# Substitutions in an antibody Fv against a VOC family protein

This site on a bacterial VOC family protein poses a mixed chemical problem. A helix presents alanine and leucine among charged and polar side chains, and the strand and loop beside it carry glutamates. A binder has to cover nonpolar surface while leaving the neighboring polar groups with partners or access to water.

Target sequence: MIDHISISVRDLAHSTRFYHTVLATIGFDKLVERPDTTGFGKKYPEFWLNRRAQMEPVDGDSGVHIALRTTSKESVDRCHAAALQAGAESDGEPGFRPEYHASYYAAFVRDPDGNRIEVVSFVTDTD

Starting Fv: VH: EVQLVESGGNLVQPGGSLRLSCEVSGFTGSSPYMSWVRQAPGQGLEWLSIIYTKEIISYAESVKDRFTISRPDSKNTLYLQMNSLRAEDTGTYFCARNRVSSPITMDVWGQGTTVTVSS VL: DIQMTQSPSSLSASVGDRVTITCQASQDISNNLNWYQQKPGKAPKLLIYGASKLHTGVSSKFSGSGSGTHFTLTISSLQPEDIATYYCQQYHRGIISFGGGTKVEIK

Structure prediction before any mutation:
């Protein structure tokens, strides 16, 4: 199992506002805020930002990709829209990905530093 | 083929209100992101607003206190409510479909509807 | 806010000429720049997206280049049907804006 993830960001204040807005659509809250780090999660900090003001932007071909699971198609849609409104680039519109699984509904964005974030839900007829 | 048709442009007096409509046809799949863009006579294009969902909306600073974009859940119609109209709001108003497959584009446009604000 | 400076504001060229239009951003916008054509009395039409990618159905006589802060649109051989105003459009940090436009005419 994965205990947590940490990503580097150049501007912690900006990225904290970005992720506070975006992760709220999937039920995460800002749980820890320190001068050089911010932690988000539902009960415990699972998603961490670490300030690295001198970092280079993440390379488009870095190979690193973080997928966050949520509970509905609507939550995937809201997450992608909120990210775009907050200045993210889209890396894939909300939609089904039947090549992965028939129920796989996902969207993809790049954050202000180029980190690749996916949000996914396994959508059933009742969803 | 996706088509967009604006309507509701008219002659109005300063301080008045007007509601523009954009009918969307030929679209399949998820509800698209949509924008309003205007063009004053002889002038360039000015983006006004984008609607991502009924709850997630952005406005240009020039109009955010006077204009409201909306799209009811069950309709293929986009609206722009314009209040406290001024002479500088005179122009042709276009609706456009946004694509977000990197970067955000406006790949389908309506023909425009003309608003004239004059006493 | 990102300022988009488009130049020239207007130009006149002969049929068959190669025409180049520029767009400059006040900040680095990577490749988040699109080009539109608007013929007189008509709605705008998307030509180029992502600085250099040709939109479906658009003639290959149009090409785009650049990244960061400096971008160009090139018309390889100007024809009468290319009389139009050309606009660049950026998207960056949730803001959409257009350049001031370049009016292209035939001598």
């Amino acid at each position: 199992m994965i205990d947590h993830i940490s990503i580097s960001v150049r501007d912690l204040a900006h990225s904290t506002r970005f992720y506070h807005t975006v992760l709220a659509t999937i039920g995460f809250d800002k749980l820890v805020e320190r001068p050089d780090t911010t932690g988000f999660g539902k009960k415990y900090p699972e998603f961490w930002l670490n300030r690295r003001a001198q970092m280079e932007p993440v390379d488009g071909d870095s190979g690193v990709h973080i997928a966050l699971r949520t509970t509905s198609k609507e939550s995937v849609d809201r997450c992608h829209a909120a990210a775009l409104q907050a200045g993210a680039e889209s890396d894939g519109e909300p939609g089904f990905r039947p090549e992965y699984h028939a129920s796989y509904y996902a969207a993809f964005v790049r954050d202000p530093d180029g980190n690749r974030i996916e949000v996914v839900s396994f959508v059933t007829d009742t969803d | 083929e996706v088509q967009l048709v604006e309507s509701g442009g008219n002659l109005v007096q300063p301080g008045g209100s007007l509601r523009l409509s954009c009918e969307v046809s030929g679209f399949t799949g998820s509800s698209p992101y949509m924008s309003w863009v205007r063009q004053a006579p002889g002038q360039g294009l000015e983006w006004l607003s984008i609607i991502y969902t009924k709850e997630i909306i952005s406005y240009a600073e020039s109009v955010k206190d006077r204009f409201t974009i909306s799209r009811p859940d069950s309709k293929n119609t986009l609206y722009l409510q314009m209040n406290s109209l001024r002479a500088e709001d005179t122009g042709t108003y276009f609706c456009a479909r946004n694509r977000v497959s990197s970067p955000i584009t406006m790949d389908v446009w309506g023909q425009g509807t003309t608003v004239t604000v004059s006493s | 806010d990102i300022q988009m400076t488009q130049s020239p504001s207007s130009l006149s060229a002969s049929v068959g000429d190669r025409v180049t239009i520029t767009c400059q951003a006040s900040q680095d916008i990577s490749n988040n720049l699109n080009w539109y054509q608007q013929k007189p009395g008509k709605a705008p039409k998307l030509l180029i997206y992502g600085a250099s990618k040709l939109h479906t159905g658009v003639s290959s006589k149009f090409s785009g280049s650049g990244s960061g802060t400096h971008f160009t649109l090139t018309i390889s051989s100007l024809q009468p049907e290319d009389i139009a105003t050309y606009y660049c459009q950026q998207y960056h940090r949730g803001i959409i804006s257009f350049g001031g436009g370049t009016k292209v005419e035939i001598k």

All structures and binding effects described here are computed, and none is measured. Residues are numbered sequentially along each chain, without an antibody numbering scheme.

At the start, heavy-chain Tyr33, Tyr52 and Ile56 cover the target helix between Arg78 and Gln85, and heavy-chain Glu55 pairs with target Arg78. Heavy-chain Val100 reaches target Leu84, Ser90 and Glu93, while light-chain Tyr91 hydrogen-bonds to the backbone of target Leu84.

## Heavy-chain Ser58 to Asn, light-chain Arg93 to Gln

Predicted binding after heavy-chain Ser58 to Asn and light-chain Arg93 to Gln deteriorates sharply. Ser58 in CDR-H2 hydrogen-bonds to target Gln85, while Arg93 in CDR-L3 grazes target His14 and Gly87. The mutant cannot be placed reliably, so its contacts are unknown. The starting design remains the running best.

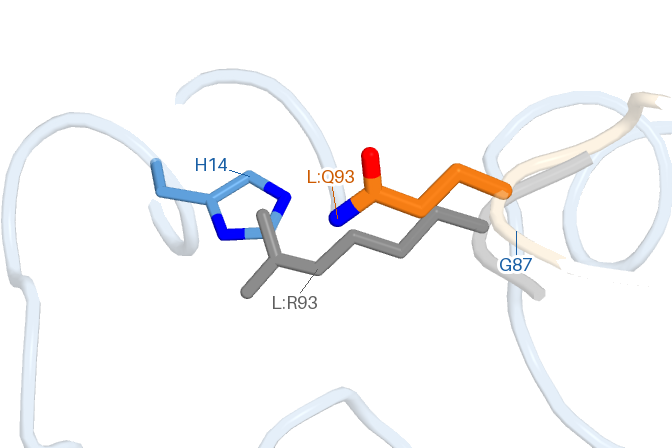
Light-chain Arg93 to Gln near target His14 and Gly87, with the old side chain gray, the new one orange and target residues blue. Each close-up shows one of several predicted models, with close polar atoms joined by dashes; the description keeps to bonds found in a majority of the models.

## Heavy-chain Ser58 to Arg and Ser102 to Tyr

Per the model, heavy-chain Ser58 to Arg with Ser102 to Tyr probably lowers affinity greatly. The original serines bond to target Gln85 and, from CDR-H3, brush target Ser90. No dependable complex emerges. The two bulky replacements may crowd the interface, and neither is kept.

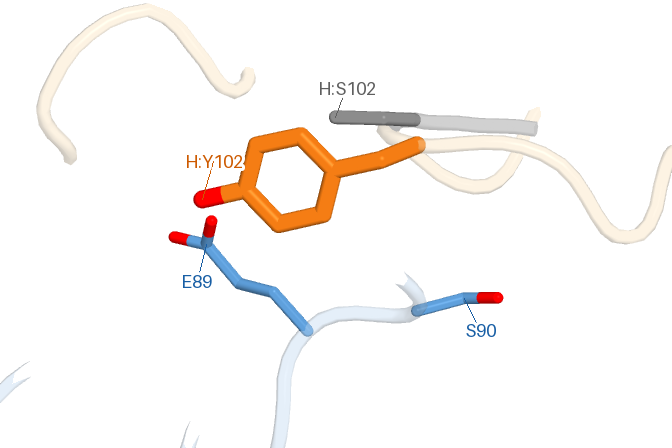
Heavy-chain Ser102 to Tyr, overlaid on the earlier pose, with target Glu89 and Ser90.

## Heavy-chain Tyr33 to Phe and Tyr52 to Pro

Heavy-chain Tyr33 to Phe with Tyr52 to Pro is predicted to render the Fv a far weaker binder. Tyr33 in CDR-H1 hydrogen-bonds to target His80 and lies against His80 and Leu84. Tyr52 in CDR-H2 covers target Ala81, Leu84 and Gln85.

The mutant's placement is uncertain. Phenylalanine lacks the hydroxyl, and proline removes an aromatic ring and constrains the backbone, so either could be responsible.

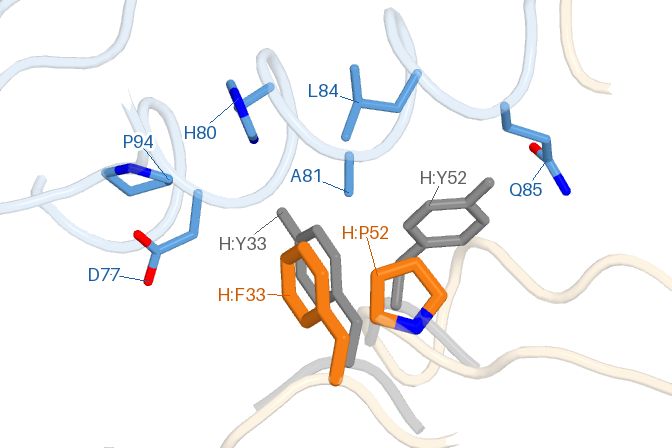
Heavy-chain Tyr33 to Phe and Tyr52 to Pro, overlaid on the earlier pose, with target Asp77, His80, Ala81, Leu84, Gln85 and Pro94.

## Heavy-chain Thr53 to Leu

The computed binding result for heavy-chain Thr53 to Leu is a gain over the running best. Threonine at this CDR-H2 position only skims target Ala81, whereas leucine rests against Asp77, Arg78 and Ala81. Its longer side chain probably reaches the alanine methyl and the carbon portions of the charged residues. This mutant becomes the running best.

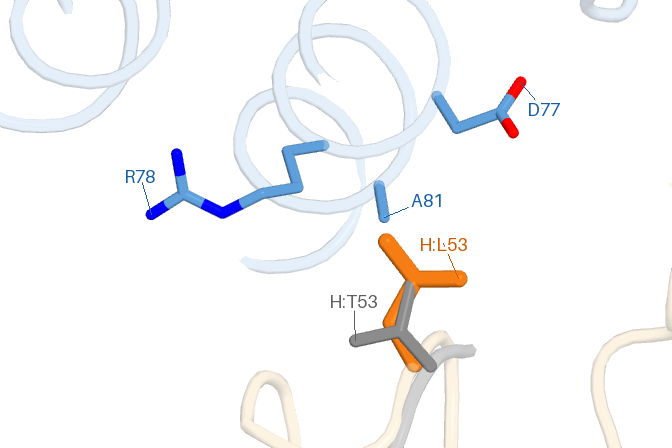
Heavy-chain Thr53 to Leu with target Asp77, Arg78 and Ala81.

## Heavy-chain Ile104 to Phe, light-chain Tyr91 to Phe

For heavy-chain Ile104 to Phe with light-chain Tyr91 to Phe, expected binding is much lower. Ile104 in CDR-H3 has no persistent target contact, while Tyr91 in CDR-L3 bonds to the backbone of target Leu84. The mutant has no trustworthy binding geometry. Losing the hydroxyl may matter, as may the added bulk in CDR-H3.

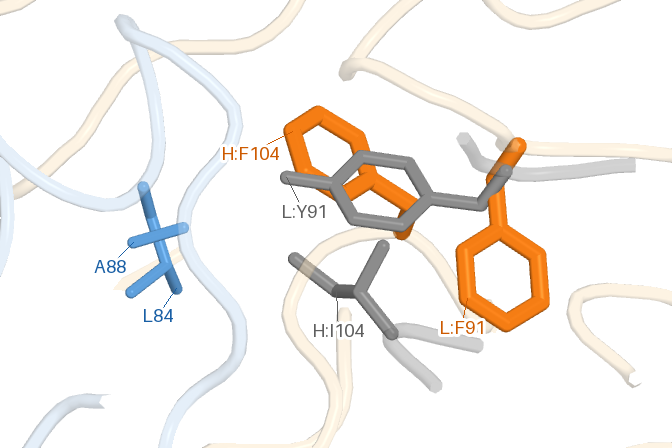
Light-chain Tyr91 to Phe and heavy-chain Ile104 to Phe, overlaid on the earlier pose, with target Leu84 and Ala88.

## Heavy-chain Tyr52 to Asn and Ser58 to Met

Modelled binding after heavy-chain Tyr52 to Asn and Ser58 to Met falls steeply. In the running best, Tyr52 covers target Ala81, Leu84 and Gln85, and Ser58 now only grazes Gln85. The new contacts cannot be established, but small, polar asparagine seems a poor replacement for the ring's broad surface.

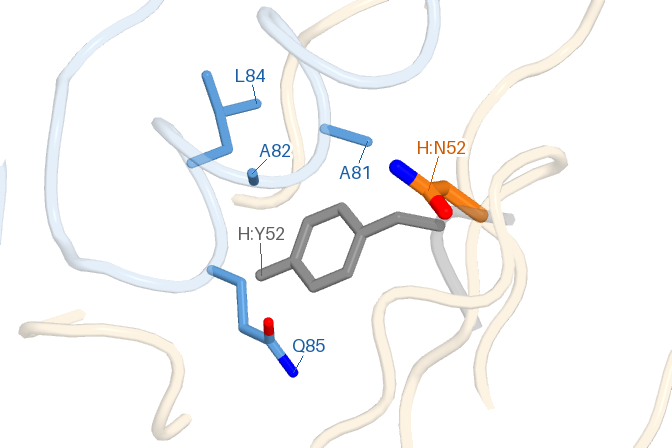
Heavy-chain Tyr52 to Asn, overlaid on the earlier pose, with target Ala81, Ala82, Leu84 and Gln85.

## Heavy-chain Tyr33 to Met, light-chain Gly94 to Thr

The model suggests that heavy-chain Tyr33 to Met with light-chain Gly94 to Thr lowers affinity severely. Tyr33 bonds to target His80 and also meets Ala81 and Leu84. Gly94 in CDR-L3 skims target Leu84, Gln85 and Gly87. With no reliable complex, the missing tyrosine and crowding by threonine both remain possible causes.

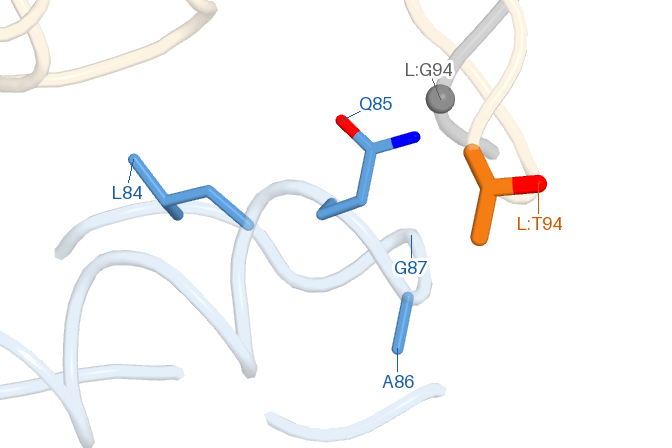
Light-chain Gly94 to Thr with target Leu84, Gln85, Ala86 and Gly87.

## Heavy-chain Tyr52 to Met and Ser102 to Lys

Heavy-chain Tyr52 to Met with Ser102 to Lys renders the Fv a weaker binder in the prediction. Methionine keeps contact with target Ala81 and Leu84 but loses Gln85. Lysine forms a salt bridge with target Glu89, which serine hardly reaches. Heavy-chain Tyr33 also loses its packing against target His80 and Leu84, so the new charge pair apparently cannot offset poorer coverage of the helix.

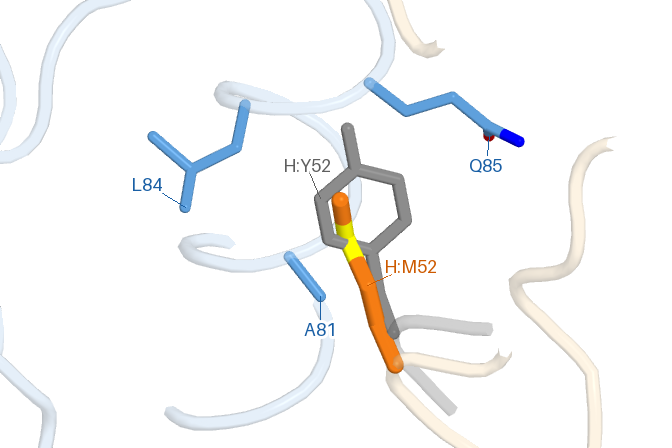
Heavy-chain Tyr52 to Met with target Ala81, Leu84 and Gln85.

## Light-chain Gly94 to Arg

The predicted binding result for light-chain Gly94 to Arg is a large loss relative to the running best. Glycine lightly touches target Leu84, Gln85 and Gly87, and the arginine mutant has no well-defined placement. This position may lack room for a side chain or need glycine's backbone freedom. Either reading fits the threonine mutant too.

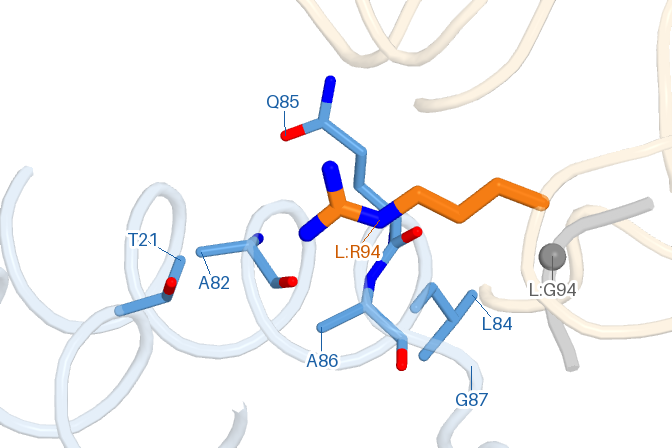
Light-chain Gly94 to Arg, overlaid on the earlier pose, with target Thr21, Ala82, Leu84, Gln85, Ala86 and Gly87.

## Heavy-chain Leu53 to Tyr, light-chain Asn32 to Lys

For heavy-chain Leu53 to Tyr with light-chain Asn32 to Lys, computed binding is about steady. Tyrosine retains target Asp77 and Arg78 but trades Ala81 for Glu74. In CDR-L1, lysine replaces a hydrogen bond to target Glu89 with packing and a salt bridge.

Heavy-chain Lys54 also pairs with target Glu74, and heavy-chain Tyr33 bonds to the backbone of target Ala81. These polar contacts may do little more than repay the cost of displacing water. Neither substitution is carried forward from this mutant.

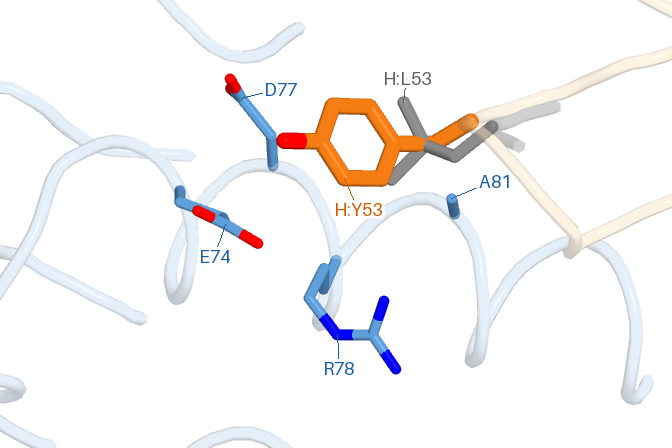
Heavy-chain Leu53 to Tyr with target Glu74, Asp77, Arg78 and Ala81.

## Heavy-chain Thr105 to Gln, light-chain Arg93 to Met

Predicted binding after heavy-chain Thr105 to Gln and light-chain Arg93 to Met improves. Position 105 in CDR-H3 makes no lasting target contact in either form, and both arginine and methionine lie against target His14. The contacts do not explain the gain. Both substitutions enter the running best.

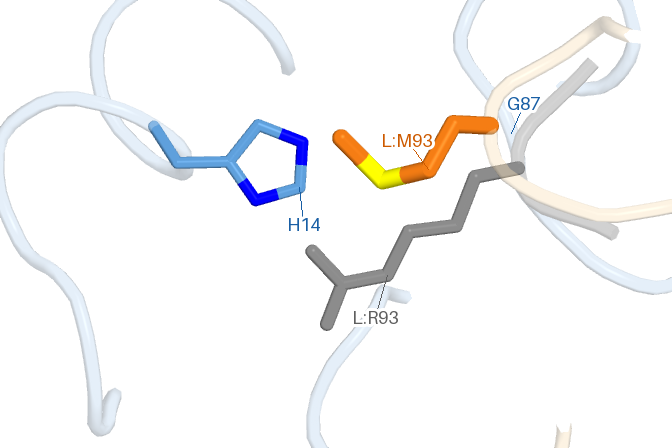
Light-chain Arg93 to Met with target His14 and Gly87.

## Heavy-chain Glu55 to Asp, light-chain Asn32 to Lys

Per the model, heavy-chain Glu55 to Asp with light-chain Asn32 to Lys probably boosts affinity. The shorter CDR-H2 acid preserves the salt bridge to target Arg78. Asparagine rests on and hydrogen-bonds to target Glu89, whereas lysine here only brushes Gly87 and Glu89. A less flexible acid or longer-range attraction to Glu89 could help, but neither effect is isolated. Both substitutions are kept.

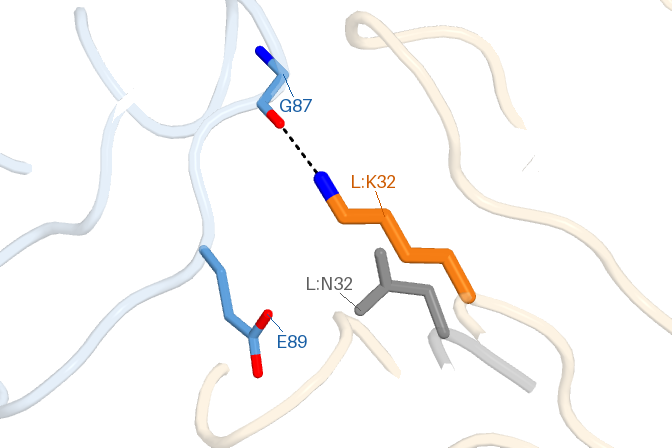
Light-chain Asn32 to Lys with target Gly87 and Glu89.

## Heavy-chain Ile104 to Gly and Met106 to Leu

Heavy-chain Ile104 to Gly with Met106 to Leu is expected to render the Fv a stronger binder. Neither CDR-H3 position contacts the target consistently, before or after, which suggests an indirect effect on loop shape.

Heavy-chain Ser101 and Pro103 gain packing against target Glu93 and Leu84, respectively, and light-chain Met93 meets target Ala86. Meanwhile, heavy-chain Tyr33 loses packing against target His80, as do heavy-chain Tyr52 and Val100 against target Leu84. This mutant becomes the running best.

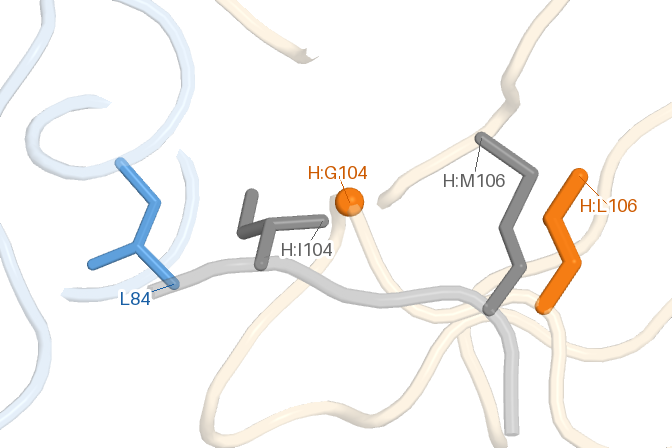
Heavy-chain Ile104 to Gly and Met106 to Leu with target Leu84.

## Heavy-chain Ser101 to Tyr, light-chain Tyr91 to Gly

The modelled binding result for heavy-chain Ser101 to Tyr with light-chain Tyr91 to Gly is a loss relative to the running best. Ser101 in CDR-H3 touches and hydrogen-bonds to target Glu93. Tyrosine instead lies on target Ser90 and Gly92, with a backbone-to-backbone bond to Ser90. Light-chain Gly91 gives up the bond to target Leu84.

Heavy-chain Tyr33 and Tyr52 regain target Leu84, but contacts with target Ala81, Ala82 and Ala86 are lost. The sacrificed hydrogen bonds and packing may outweigh the additions.

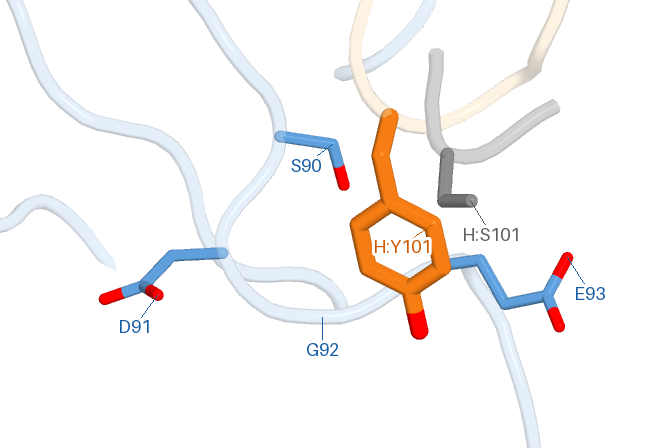
Heavy-chain Ser101 to Tyr with target Ser90, Asp91, Gly92 and Glu93.

## Heavy-chain Leu53 to Thr, light-chain Met93 to Leu

For heavy-chain Leu53 to Thr with light-chain Met93 to Leu, predicted binding is lower. Threonine keeps target Arg78 but loses Asp77 and Ala81. Light-chain Leu93 leaves target Ala86 and merely skims Gln85 and Gly87. Heavy-chain Asp55 also comes close to the like charge of target Glu74. The loss fits the earlier benefit of heavy-chain Leu53, although either substitution may contribute.

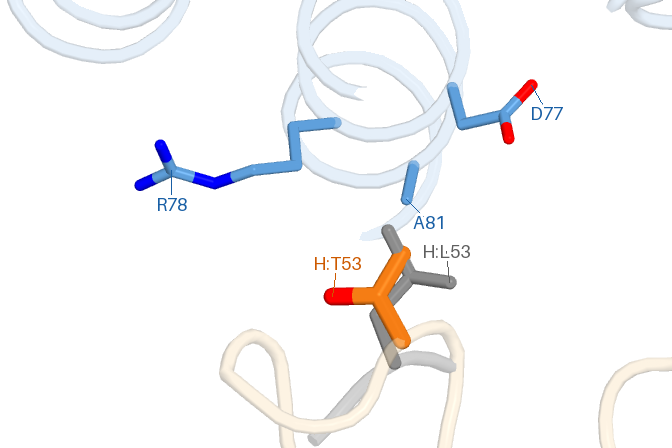
Heavy-chain Leu53 to Thr with target Asp77, Arg78 and Ala81.

## The resulting design and the site's preferences

The overall best carries heavy-chain Leu53, Asp55, Gly104, Gln105 and Leu106 with light-chain Lys32 and Met93. It is predicted to bind far better than the start, through a confidently modelled interface.

Final Fv: VH: EVQLVESGGNLVQPGGSLRLSCEVSGFTGSSPYMSWVRQAPGQGLEWLSIIYLKDIISYAESVKDRFTISRPDSKNTLYLQMNSLRAEDTGTYFCARNRVSSPGQLDVWGQGTTVTVSS VL: DIQMTQSPSSLSASVGDRVTITCQASQDISNKLNWYQQKPGKAPKLLIYGASKLHTGVSSKFSGSGSGTHFTLTISSLQPEDIATYYCQQYHMGIISFGGGTKVEIK

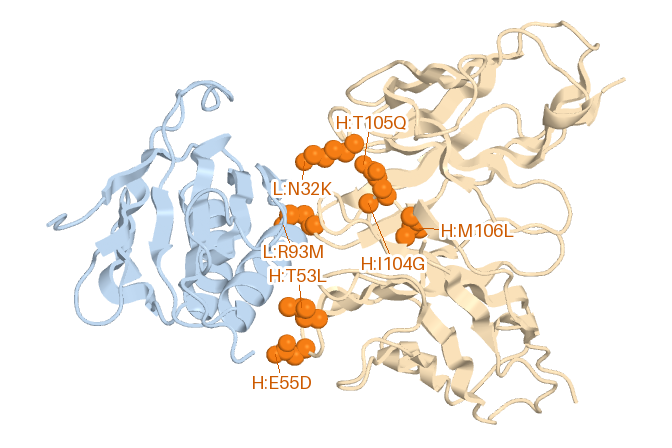
The whole final complex, with the target pale blue, the binder pale orange and side chains that differ from the start as orange spheres.

The predictions favor covering the target helix with tyrosines at heavy-chain 33 and 52 and sizeable hydrophobic side chains at 53 and 56. Around this patch, they favor an acid at heavy-chain 55 for target Arg78, and hydrogen bonds from the heavy-chain Ile57 backbone and Ser58 to target Gln85. In CDR-H3, Ser101 bonds to target Glu93 and Pro103 covers target Leu84.

On the light chain, the favored arrangement has Tyr91 bonding to the backbone of target Leu84, Met93 against target Ala86, and Lys32 forming a salt bridge with target Glu89.

The predictions argue against a bulky replacement for light-chain Gly94. Less directly, because these substitutions occur only in pairs, they discourage replacing heavy-chain Tyr33, Tyr52 or Ser58, or light-chain Tyr91. They also disfavor adding a salt bridge at the expense of packing on the helix.